# Side-chain replacements in an antibody against an archaeal DUF5679 protein

The target is a DUF5679 domain-containing protein from Archaea.

Target sequence: MPTARCMKCRTQVEIKDPEEVILKNGLKSLKGVCPNCGTKVSRILGKASEEEIKAKQAEQESEEKEAA

Starting antibody Fv, numbered sequentially along each chain: VH: EVQLVQSGAEVKKPGESLNISCKASGYTFTDNDFAWVRQLPGKGLEWMGIIDPEDSETRYSPSFQGQVTISADKSISTAYLQWRSLKASDSAVYYCARLDYLTNAFDLWGRGTLVTVSS VL: QSVLTQPPSVSGAPGQRVTISCAGSSSNSIDGGPVYWYQQLPGTAPKLLIYGDEFRESGVPDRFSGSKSGTSASLAITGLQAEDEADYYCQSADEDNGYNGVFGTGTKVTVL

Folding the sequences together gives this model.
């Protein structure tokens, strides 16, 4: 199980309710919450694939058009 | 567009109260913690405190504990920094910044609010 | 109590490499958590350059790089350009606050 540092608890925790996201610079992050205090936490997983980046860019462009 | 819009410059006298604001737009305000950073004239950046806008849990730097109040109103996506009684030494630029929990970095900053307290 | 010490200034000619150190105190915030770097151009708000010790924010040129060893972190700027003349701050977690609350003392980069 991937872990992340919880800054509130000052320790590595197992990420609760994990979800992968793609950052603007093409890195992939696993986001979730600290099981002890509920603070949002994350861990960098590495580079996203070109296909994952393209899918994310298309999704983000659609969201921006709807928000406008 | 994703941005933080800070309230305008303030000119105050010692002993007066002040409430400055930072309004978030273009993202879900409650997704990330929100911080205030002070910069005294000609000096570096000083972290003042941070708030989780979802439940208003607030943490202060020891240097600022009891000196200011940080709050948020999630219904209007706005964070606040408040003084009950300003001092001349409070003259500074105050920045608001979003803590991006995906990177744990301050990735989005307001342009700053200049506060001038005449002595 | 926690202080991240940076040199007050560094300088280099265009095209050269400069490095900025960021040294933690005995509270060891650099050793225990990630280091971040910010650029502040004159009269502007800070801008994120590096997060998690070494990862560049989107849009930051690859001539900026971060590293960490023990209680010390470093930002390197290669191919120095006039536009790099700014103040640079490292940042790390404050042990007592549990968040990224400690900024370094700041370094002015001068391009000769």
């Amino acid at each position: 199980m991937p872990t992340a540092r919880c800054m509130k608890c000052r320790t590595q925790v197992e990420i609760k309710d994990p979800e992968e996201v793609i950052l603007k610079n093409g890195l992939k992050s696993l986001k979730g919450v600290c099981p002890n205090c509920g603070t949002k936490v994350s861990r960098i997983l590495g580079k996203a694939s070109e296909e994952e980046i393209k899918a994310k860019q298309a999704e983000q462009e659609s969201e921006e058009k709807e928000a406008a | 567009e994703v941005q933080l819009v800070q309230s305008g410059a303030e000119v105050k006298k010692p002993g007066e109260s002040l409430n400055i604001s930072c309004k978030a737009s273009g993202y879900t305000f409650t997704d990330n913690d929100f911080a205030w950073v002070r910069q005294l004239p000609g000096k570096g950046l000083e972290w003042m405190g941070i708030i989780d806008p979802e439940d208003s849990e607030t943490r202060y730097s020891p240097s600022f504990q009891g000196q200011v109040t940080i709050s948020a109103d999630k219904s209007i996506s706005t964070a606040y920094l408040q003084w009950r009684s300003l001092k001349a030494s409070d003259s500074a630029v105050y920045y608001c910044a979003r803590l991006d929990y995906l990177t744990n970095a301050f990735d989005l900053w307001g342009r700053g609010t200049l506060v001038t307290v005449s002595s | 109590q926690s202080v991240l010490t940076q040199p007050p200034s560094v300088s280099g000619a265009p095209g050269q490499r400069v490095t900025i150190s960021c040294a933690g105190s005995s509270s060891n915030s650099i050793d225990g958590g990630p280091v971040y770097w910010y650029q502040q151009l004159p009269g502007t708000a800070p801008k994120l350059l590096i997060y998690g010790d070494e990862f560049r924010e989107s849009g930051v040129p690859d001539r900026f790089s971060g590293s960490k060893s023990g209680t010390s972190a470093s930002l390197a700027i290669t191919g120095l350009q006039a536009e790099d003349e700014a103040d640079y701050y490292c940042q790390s977690a404050d042990e007592d606050n549990g968040y990224n609350g400690v900024f370094g003392t700041g370094t002015k980069v001068t391009v000769l």

All structures and outcomes are computed rather than measured, with each effect resting on how a prediction model scores the interface.

## 1. Heavy p.Asn32Gln

Heavy Asn32, in CDR-H1, only grazes target Lys40. What does a longer amide do here?

Result: The design ranks about the same, and the starting antibody stays. Gln32 finds no steady partner, suggesting that this position contributes little.

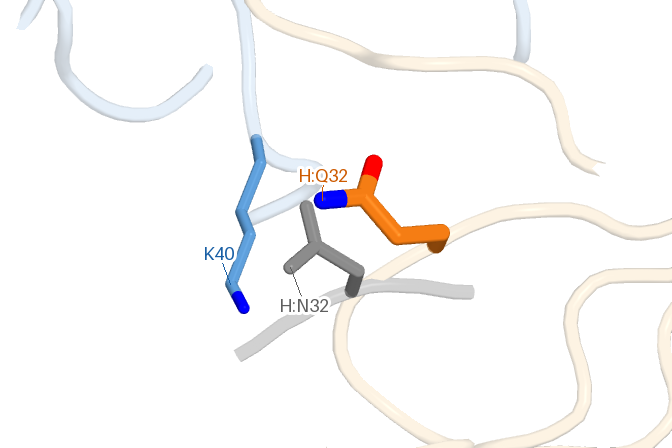
Heavy p.Asn32Gln near target Lys40, with the old side chain gray, the new one orange and target residues blue. In every panel, a dashed line is a polar contact in that particular model; the text counts only contacts that most of the models share.

## 2. Heavy p.Asn104Ser

In CDR-H3, heavy Asn104 makes faint contact with target Ser42. Can the smaller serine stand in?

Result: The calculation disfavors it and gives no reliable pose. So faint a contact does not explain the loss; asparagine may help shape the loop.

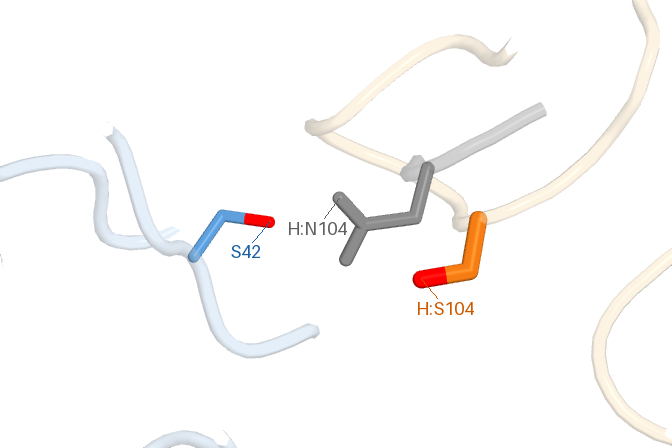
Heavy p.Asn104Ser beside target Ser42.

## 3. Heavy p.Leu102Ser

Heavy Leu102, in CDR-H3, rests against target Val21, Leu23 and Lys31, and its backbone hydrogen-bonds to target Ser42. How does a small polar residue fare?

Result: It is predicted to bind worse, and its placement is uncertain. Serine probably cannot cover the nonpolar surface that leucine fits on these strands.

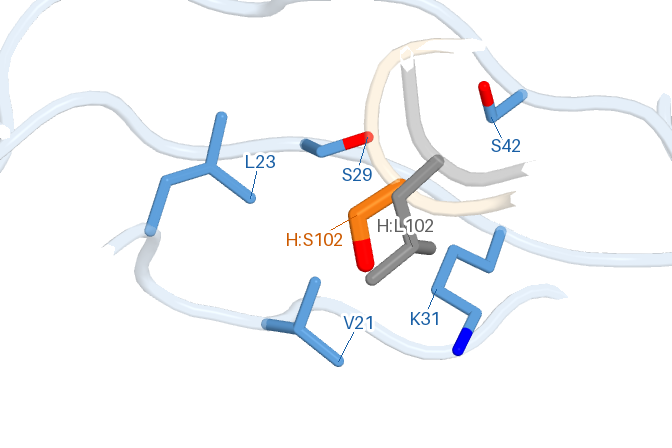
Heavy p.Leu102Ser among target Val21, Leu23, Ser29, Lys31 and Ser42.

## 4. Light p.Arg56Thr

Light Arg56, in CDR-L2, makes a backbone hydrogen bond with target Asn25. What follows from trading it for a short, neutral threonine?

Result: The score hardly moves, so the replacement is not kept. Thr56 retains the bond, which apparently does not need arginine's side chain. Elsewhere, heavy Asp52 comes to rest against target Lys8.

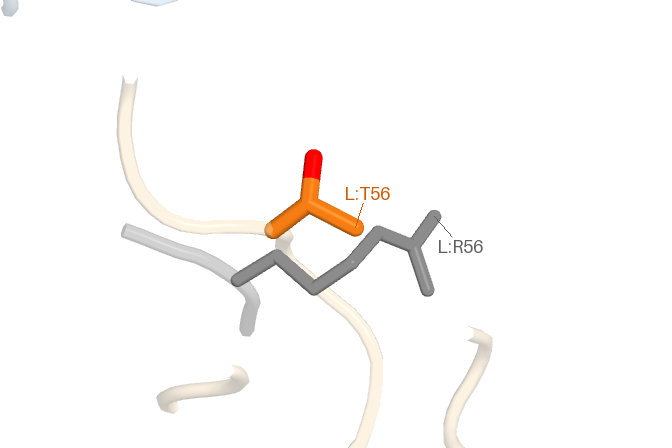
Light p.Arg56Thr, with no target residue close enough to draw.

## 5. Heavy p.Arg59Phe

Heavy Arg59, in CDR-H2, lies against Lys8 in a target loop. Would an aromatic ring suit this spot?

Result: This design is inferior by the score, with no dependable pose. Phenylalanine lacks arginine's flexibility and hydrogen-bond donors, which may matter beside a lysine already paired with heavy Glu57.

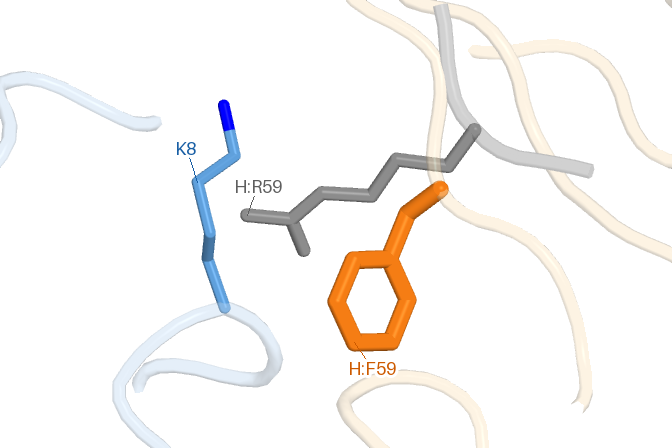
Heavy p.Arg59Phe beside target Lys8.

## 6. Heavy p.Leu102Tyr

What if heavy Leu102, seated on target Val21, Leu23 and Lys31, becomes a larger tyrosine?

Result: A weaker binder is expected, and the model cannot place it confidently. Since serine also loses ground, the site seems to select for leucine's size and shape.

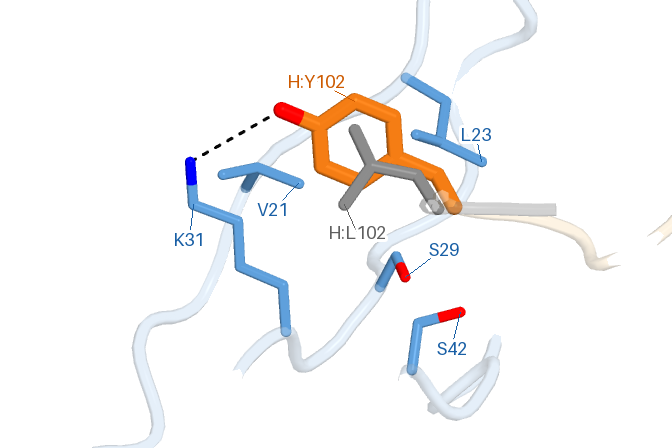
Heavy p.Leu102Tyr among target Val21, Leu23, Ser29, Lys31 and Ser42.

## 7. Light p.Tyr99Leu

Light Tyr99, in CDR-L3, leans on target Met7. How does leucine compare as a partner for methionine?

Result: The calculation has no clear preference, and tyrosine stays. Leu99 only brushes Met7, while heavy Asp52 gains contact with target Lys8. The ring's packing appears dispensable or compensated.

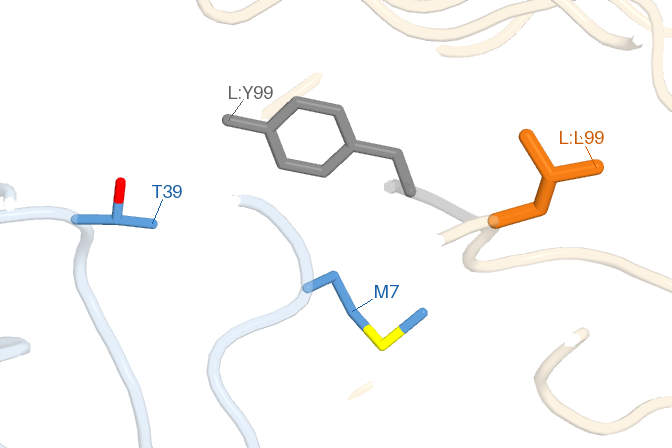
Light p.Tyr99Leu near target Met7 and Thr39.

## 8. Heavy p.Tyr101Leu

Heavy Tyr101, in CDR-H3, lies against target Lys31 and Lys40, with a backbone hydrogen bond to target Ser42. Can leucine play this part?

Result: The design ranks far worse and has no trustworthy pose. A broad ring can cover lysine's hydrocarbon stem and attract its charge, which leucine probably cannot match.

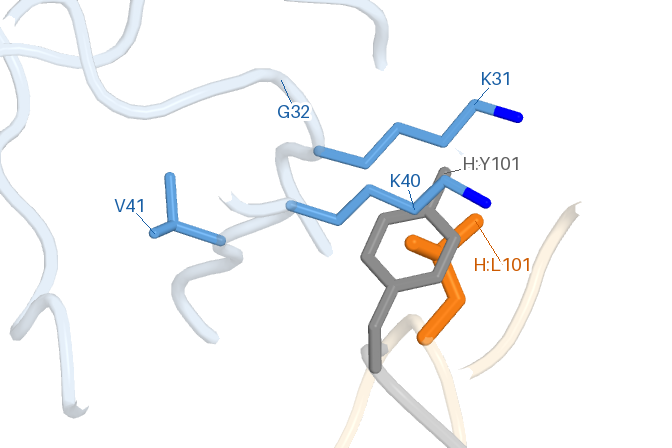
Heavy p.Tyr101Leu, laid onto the earlier design's pose, with target Lys31, Gly32, Lys40 and Val41.

## 9. Heavy p.Tyr101Ile

Isoleucine branches nearer the backbone and favors extended conformations. How does it do in place of heavy Tyr101, against the same target lysines?

Result: It is predicted to bind worse, again without a settled pose. Both aliphatic replacements fall short, suggesting a need for tyrosine's ring, its hydroxyl or both.

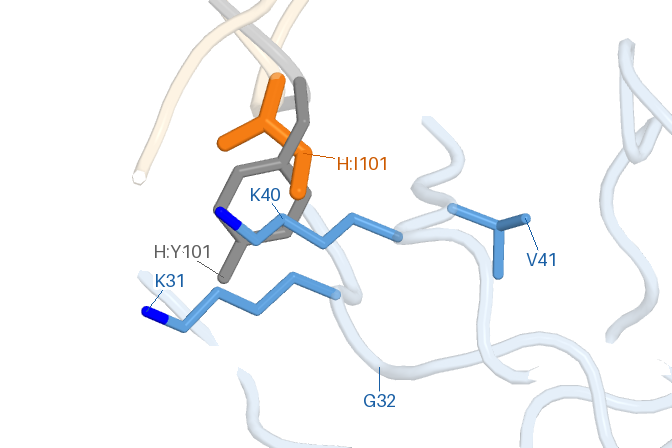
Heavy p.Tyr101Ile with target Lys31, Gly32, Lys40 and Val41.

## 10. Heavy p.Leu102Val

Valine is nonpolar like heavy Leu102, but shorter. What happens against target Val21, Leu23 and Lys31?

Result: The replacement is disfavored, and the docking is uncertain. Hydrophobicity alone seems insufficient: alongside serine and tyrosine, valine points to a close fit for leucine.

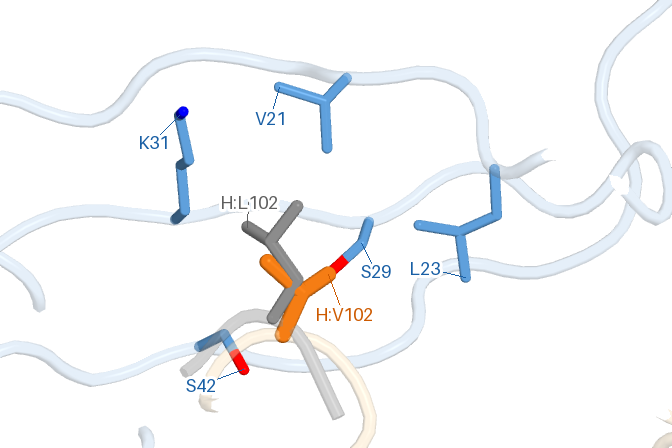
Heavy p.Leu102Val among target Val21, Leu23, Ser29, Lys31 and Ser42.

## 11. Heavy p.Asp31Leu

Heavy Asp31, in CDR-H1, has a backbone hydrogen bond with target Lys40. What does exchanging its acid for leucine do?

Result: Predicted binding is essentially unchanged, and aspartate stays. Leu31 preserves the backbone bond, so the charge seems to matter little here.

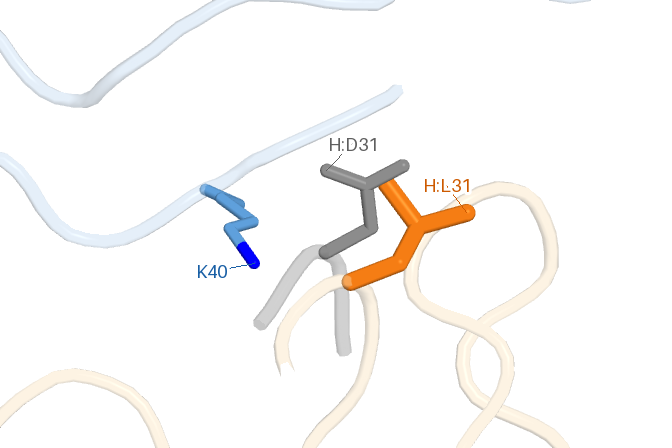
Heavy p.Asp31Leu beside target Lys40.

## 12. Heavy p.Thr30Trp

Its CDR-H1 neighbor, heavy Thr30, also has a backbone hydrogen bond with target Lys40. How does a bulky tryptophan fare?

Result: It ranks level with the start and is not kept. Trp30 loses the bond and scarcely reaches Lys40, suggesting a tolerant edge of the interface.

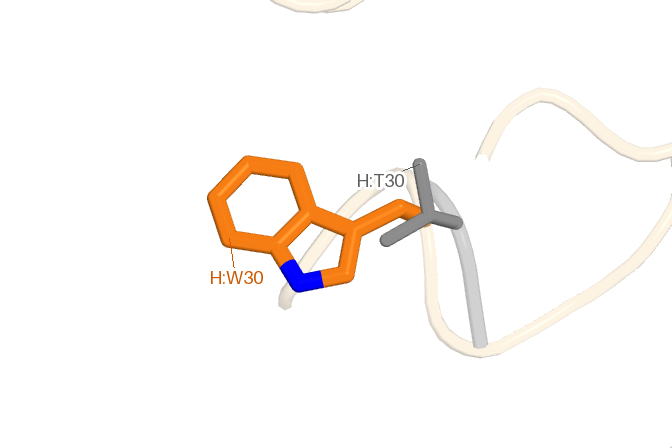
Heavy p.Thr30Trp, with no target residue near enough to show.

## 13. Light p.Glu95Tyr

Light Glu95, in CDR-L3, makes a backbone hydrogen bond with target Arg10. What happens when a ring replaces the acid?

Result: The calculation favors it, making this the best design so far. Tyr95 packs against target Arg5 and Met7. New hydrogen bonds link heavy Tyr101 to the target Gly32 backbone, heavy Asn104 to target Ser42, and the light Asn97 backbone to target Arg10. A ring suits arginine and methionine, but the gain may equally reflect this wider adjustment.

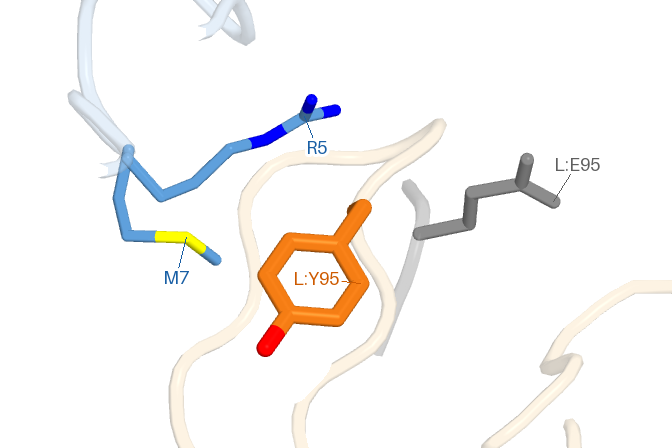
Light p.Glu95Tyr with target Arg5 and Met7, the old binder laid onto the new pose.

## 14. Heavy p.Thr103Ile

Heavy Thr103, in CDR-H3, lightly touches target Leu23, Ser42 and Ile44. What does isoleucine, also branched but wholly nonpolar, bring?

Result: The design is superior by the score and becomes the best design so far, retaining light Tyr95. Ile103 packs against Leu23, probably a better match for these nonpolar surroundings. The gain comes despite losing the new hydrogen bonds of heavy Tyr101 and light Asn97, and a contact between light Tyr51 and target Leu23.

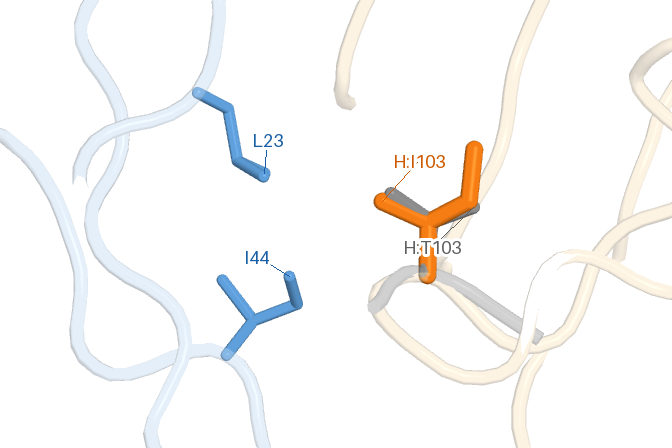
Heavy p.Thr103Ile near target Leu23 and Ile44.

## 15. Heavy p.Asp33Trp

Heavy Asp33, in CDR-H1, has no steady contact with the target. What comes of putting tryptophan there?

Result: A stronger binder is expected, and the replacement joins the previous two in the best design so far. Trp33 lies against target Met7 and Lys8, its broad ring plausibly filling unused space. Heavy Leu99 also packs against Met7, and heavy Arg59 hydrogen-bonds to the Met7 backbone. Heavy Asp31 trades a salt bridge with target Lys40 for packing, while heavy Glu57 and Tyr101 stop packing against target Lys8 and Lys31, respectively.

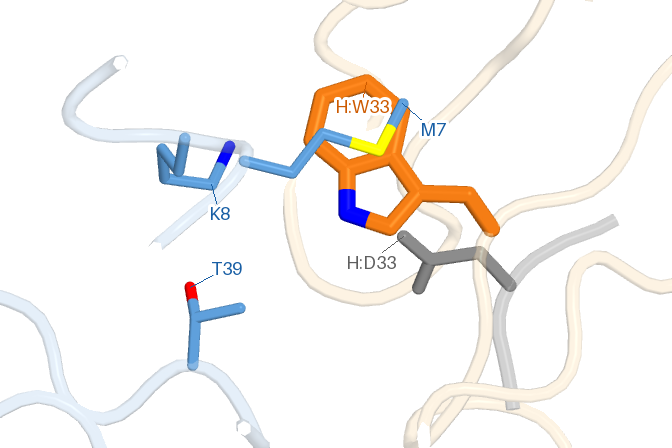
Heavy p.Asp33Trp with target Met7, Lys8 and Thr39.

## 16. Heavy p.Ile103Asp

In the best design so far, heavy Ile103 now only skims target Leu23, Ser42 and Ile44. How does aspartate do here?

Result: It is predicted to bind far worse, so isoleucine stays. Asp103 just grazes Ser42. Heavy Leu102 loses a backbone hydrogen bond to target Ser29, although light Tyr95 regains contact with target Met7. A charge probably pays to shed water in this nonpolar spot, consistent with isoleucine outranking threonine.

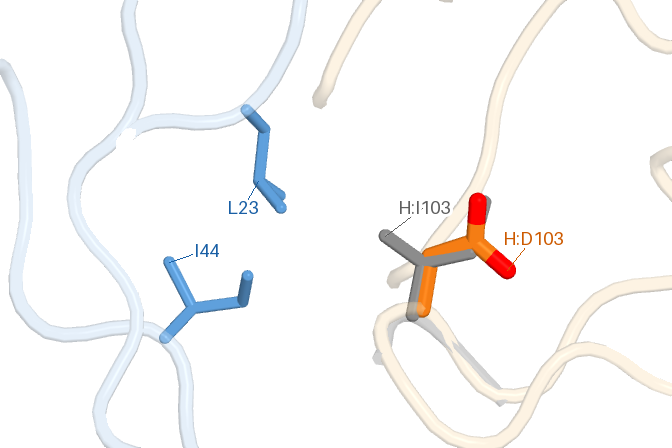
Heavy p.Ile103Asp near target Leu23 and Ile44.

## 17. Light p.Tyr95Glu

Light Tyr95 now rests against target Arg5, with a backbone hydrogen bond to it. What does restoring the original glutamate do?

Result: The two designs rank about equally, and tyrosine stays. Glu95 hardly touches Arg5, so the contacts do not explain the tie. Tyrosine's earlier advantage may matter less once heavy Ile103 and Trp33 are present.

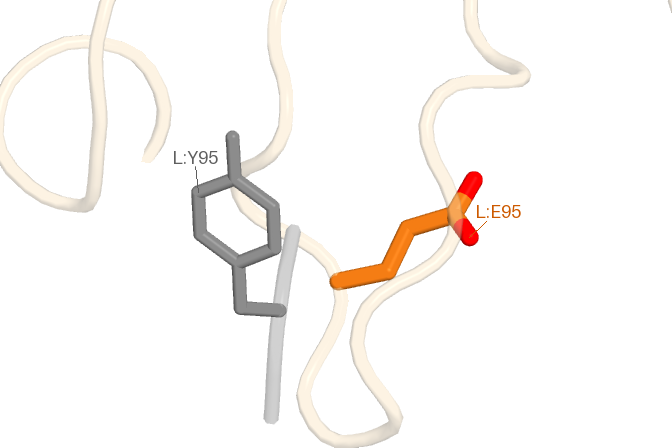
Light p.Tyr95Glu, the old binder laid onto the new pose, with no target residue close enough to draw.

## 18. Light p.Gly98Glu

Light Gly98, in CDR-L3, makes slight contact with target Arg10. What is the effect of placing an acid there?

Result: The score is much the same, and glycine stays. Glu98 forms a salt bridge with Arg10, but light Tyr99 loses its packing against target Met7. These changes may cancel, or the bridge may be worth little in water.

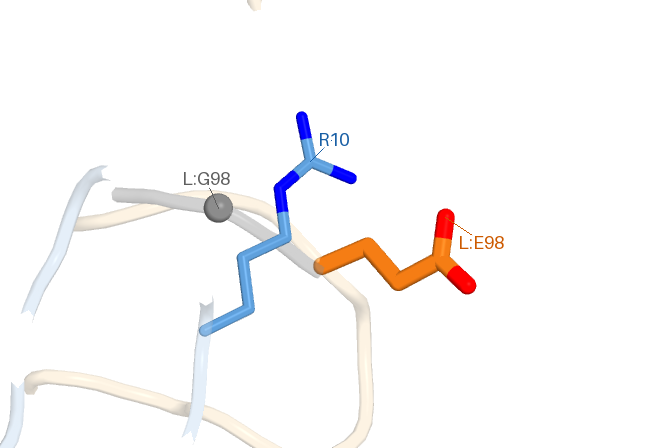
Light p.Gly98Glu beside target Arg10.

## What this target wants from a binder

The best design overall comes from step 15 and combines heavy p.Asp33Trp/p.Thr103Ile with light p.Glu95Tyr. It ranks far better than the start, and its predicted interface is moderately confident.

Final sequence: VH: EVQLVQSGAEVKKPGESLNISCKASGYTFTDNWFAWVRQLPGKGLEWMGIIDPEDSETRYSPSFQGQVTISADKSISTAYLQWRSLKASDSAVYYCARLDYLINAFDLWGRGTLVTVSS VL: QSVLTQPPSVSGAPGQRVTISCAGSSSNSIDGGPVYWYQQLPGTAPKLLIYGDEFRESGVPDRFSGSKSGTSASLAITGLQAEDEADYYCQSADYDNGYNGVFGTGTKVTVL

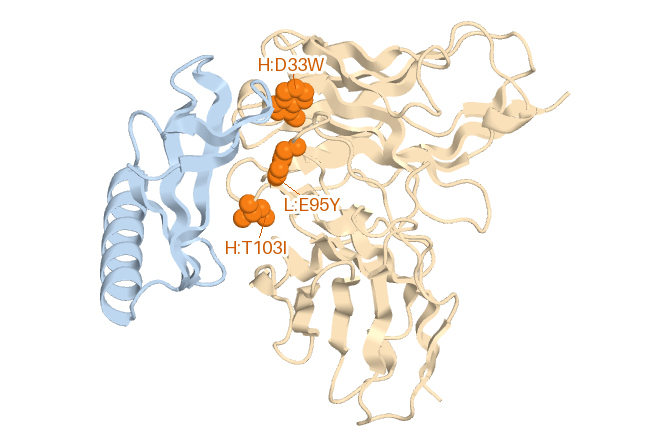
The whole final complex, with the target pale blue, the binder pale orange and side chains that differ from the start as orange spheres.

The predictions favor a CDR-H3 fitted closely to the target's strands: tyrosine at heavy 101 against target Lys40 and Val41, leucine at heavy 102 against target Leu23 and Lys31, and backbone hydrogen bonds from both to target Ser42. They also prefer nonpolar isoleucine at heavy 103 and asparagine at heavy 104.

At the target's Met7–Lys8 loop, they favor a large ring at heavy 33 and arginine at heavy 59. Heavy Asp52, Asp55 and Glu57 form modelled salt bridges with target Lys8, while light Tyr51 and Phe55 cover target Leu27 and Ile44, though none of these light or acidic residues is tested by replacement. Tyrosine at light 95 helps initially but appears optional later.

The calculation disfavors aliphatic replacements at heavy 101, resizing heavy 102, an acid at heavy 103, serine at heavy 104 and phenylalanine at heavy 59. Heavy 30 to 32 and light 56, 98 and 99 tolerate the replacements tried without gain. Overall, the predictions favor well-fitted nonpolar and aromatic contact, even on this lysine-rich target.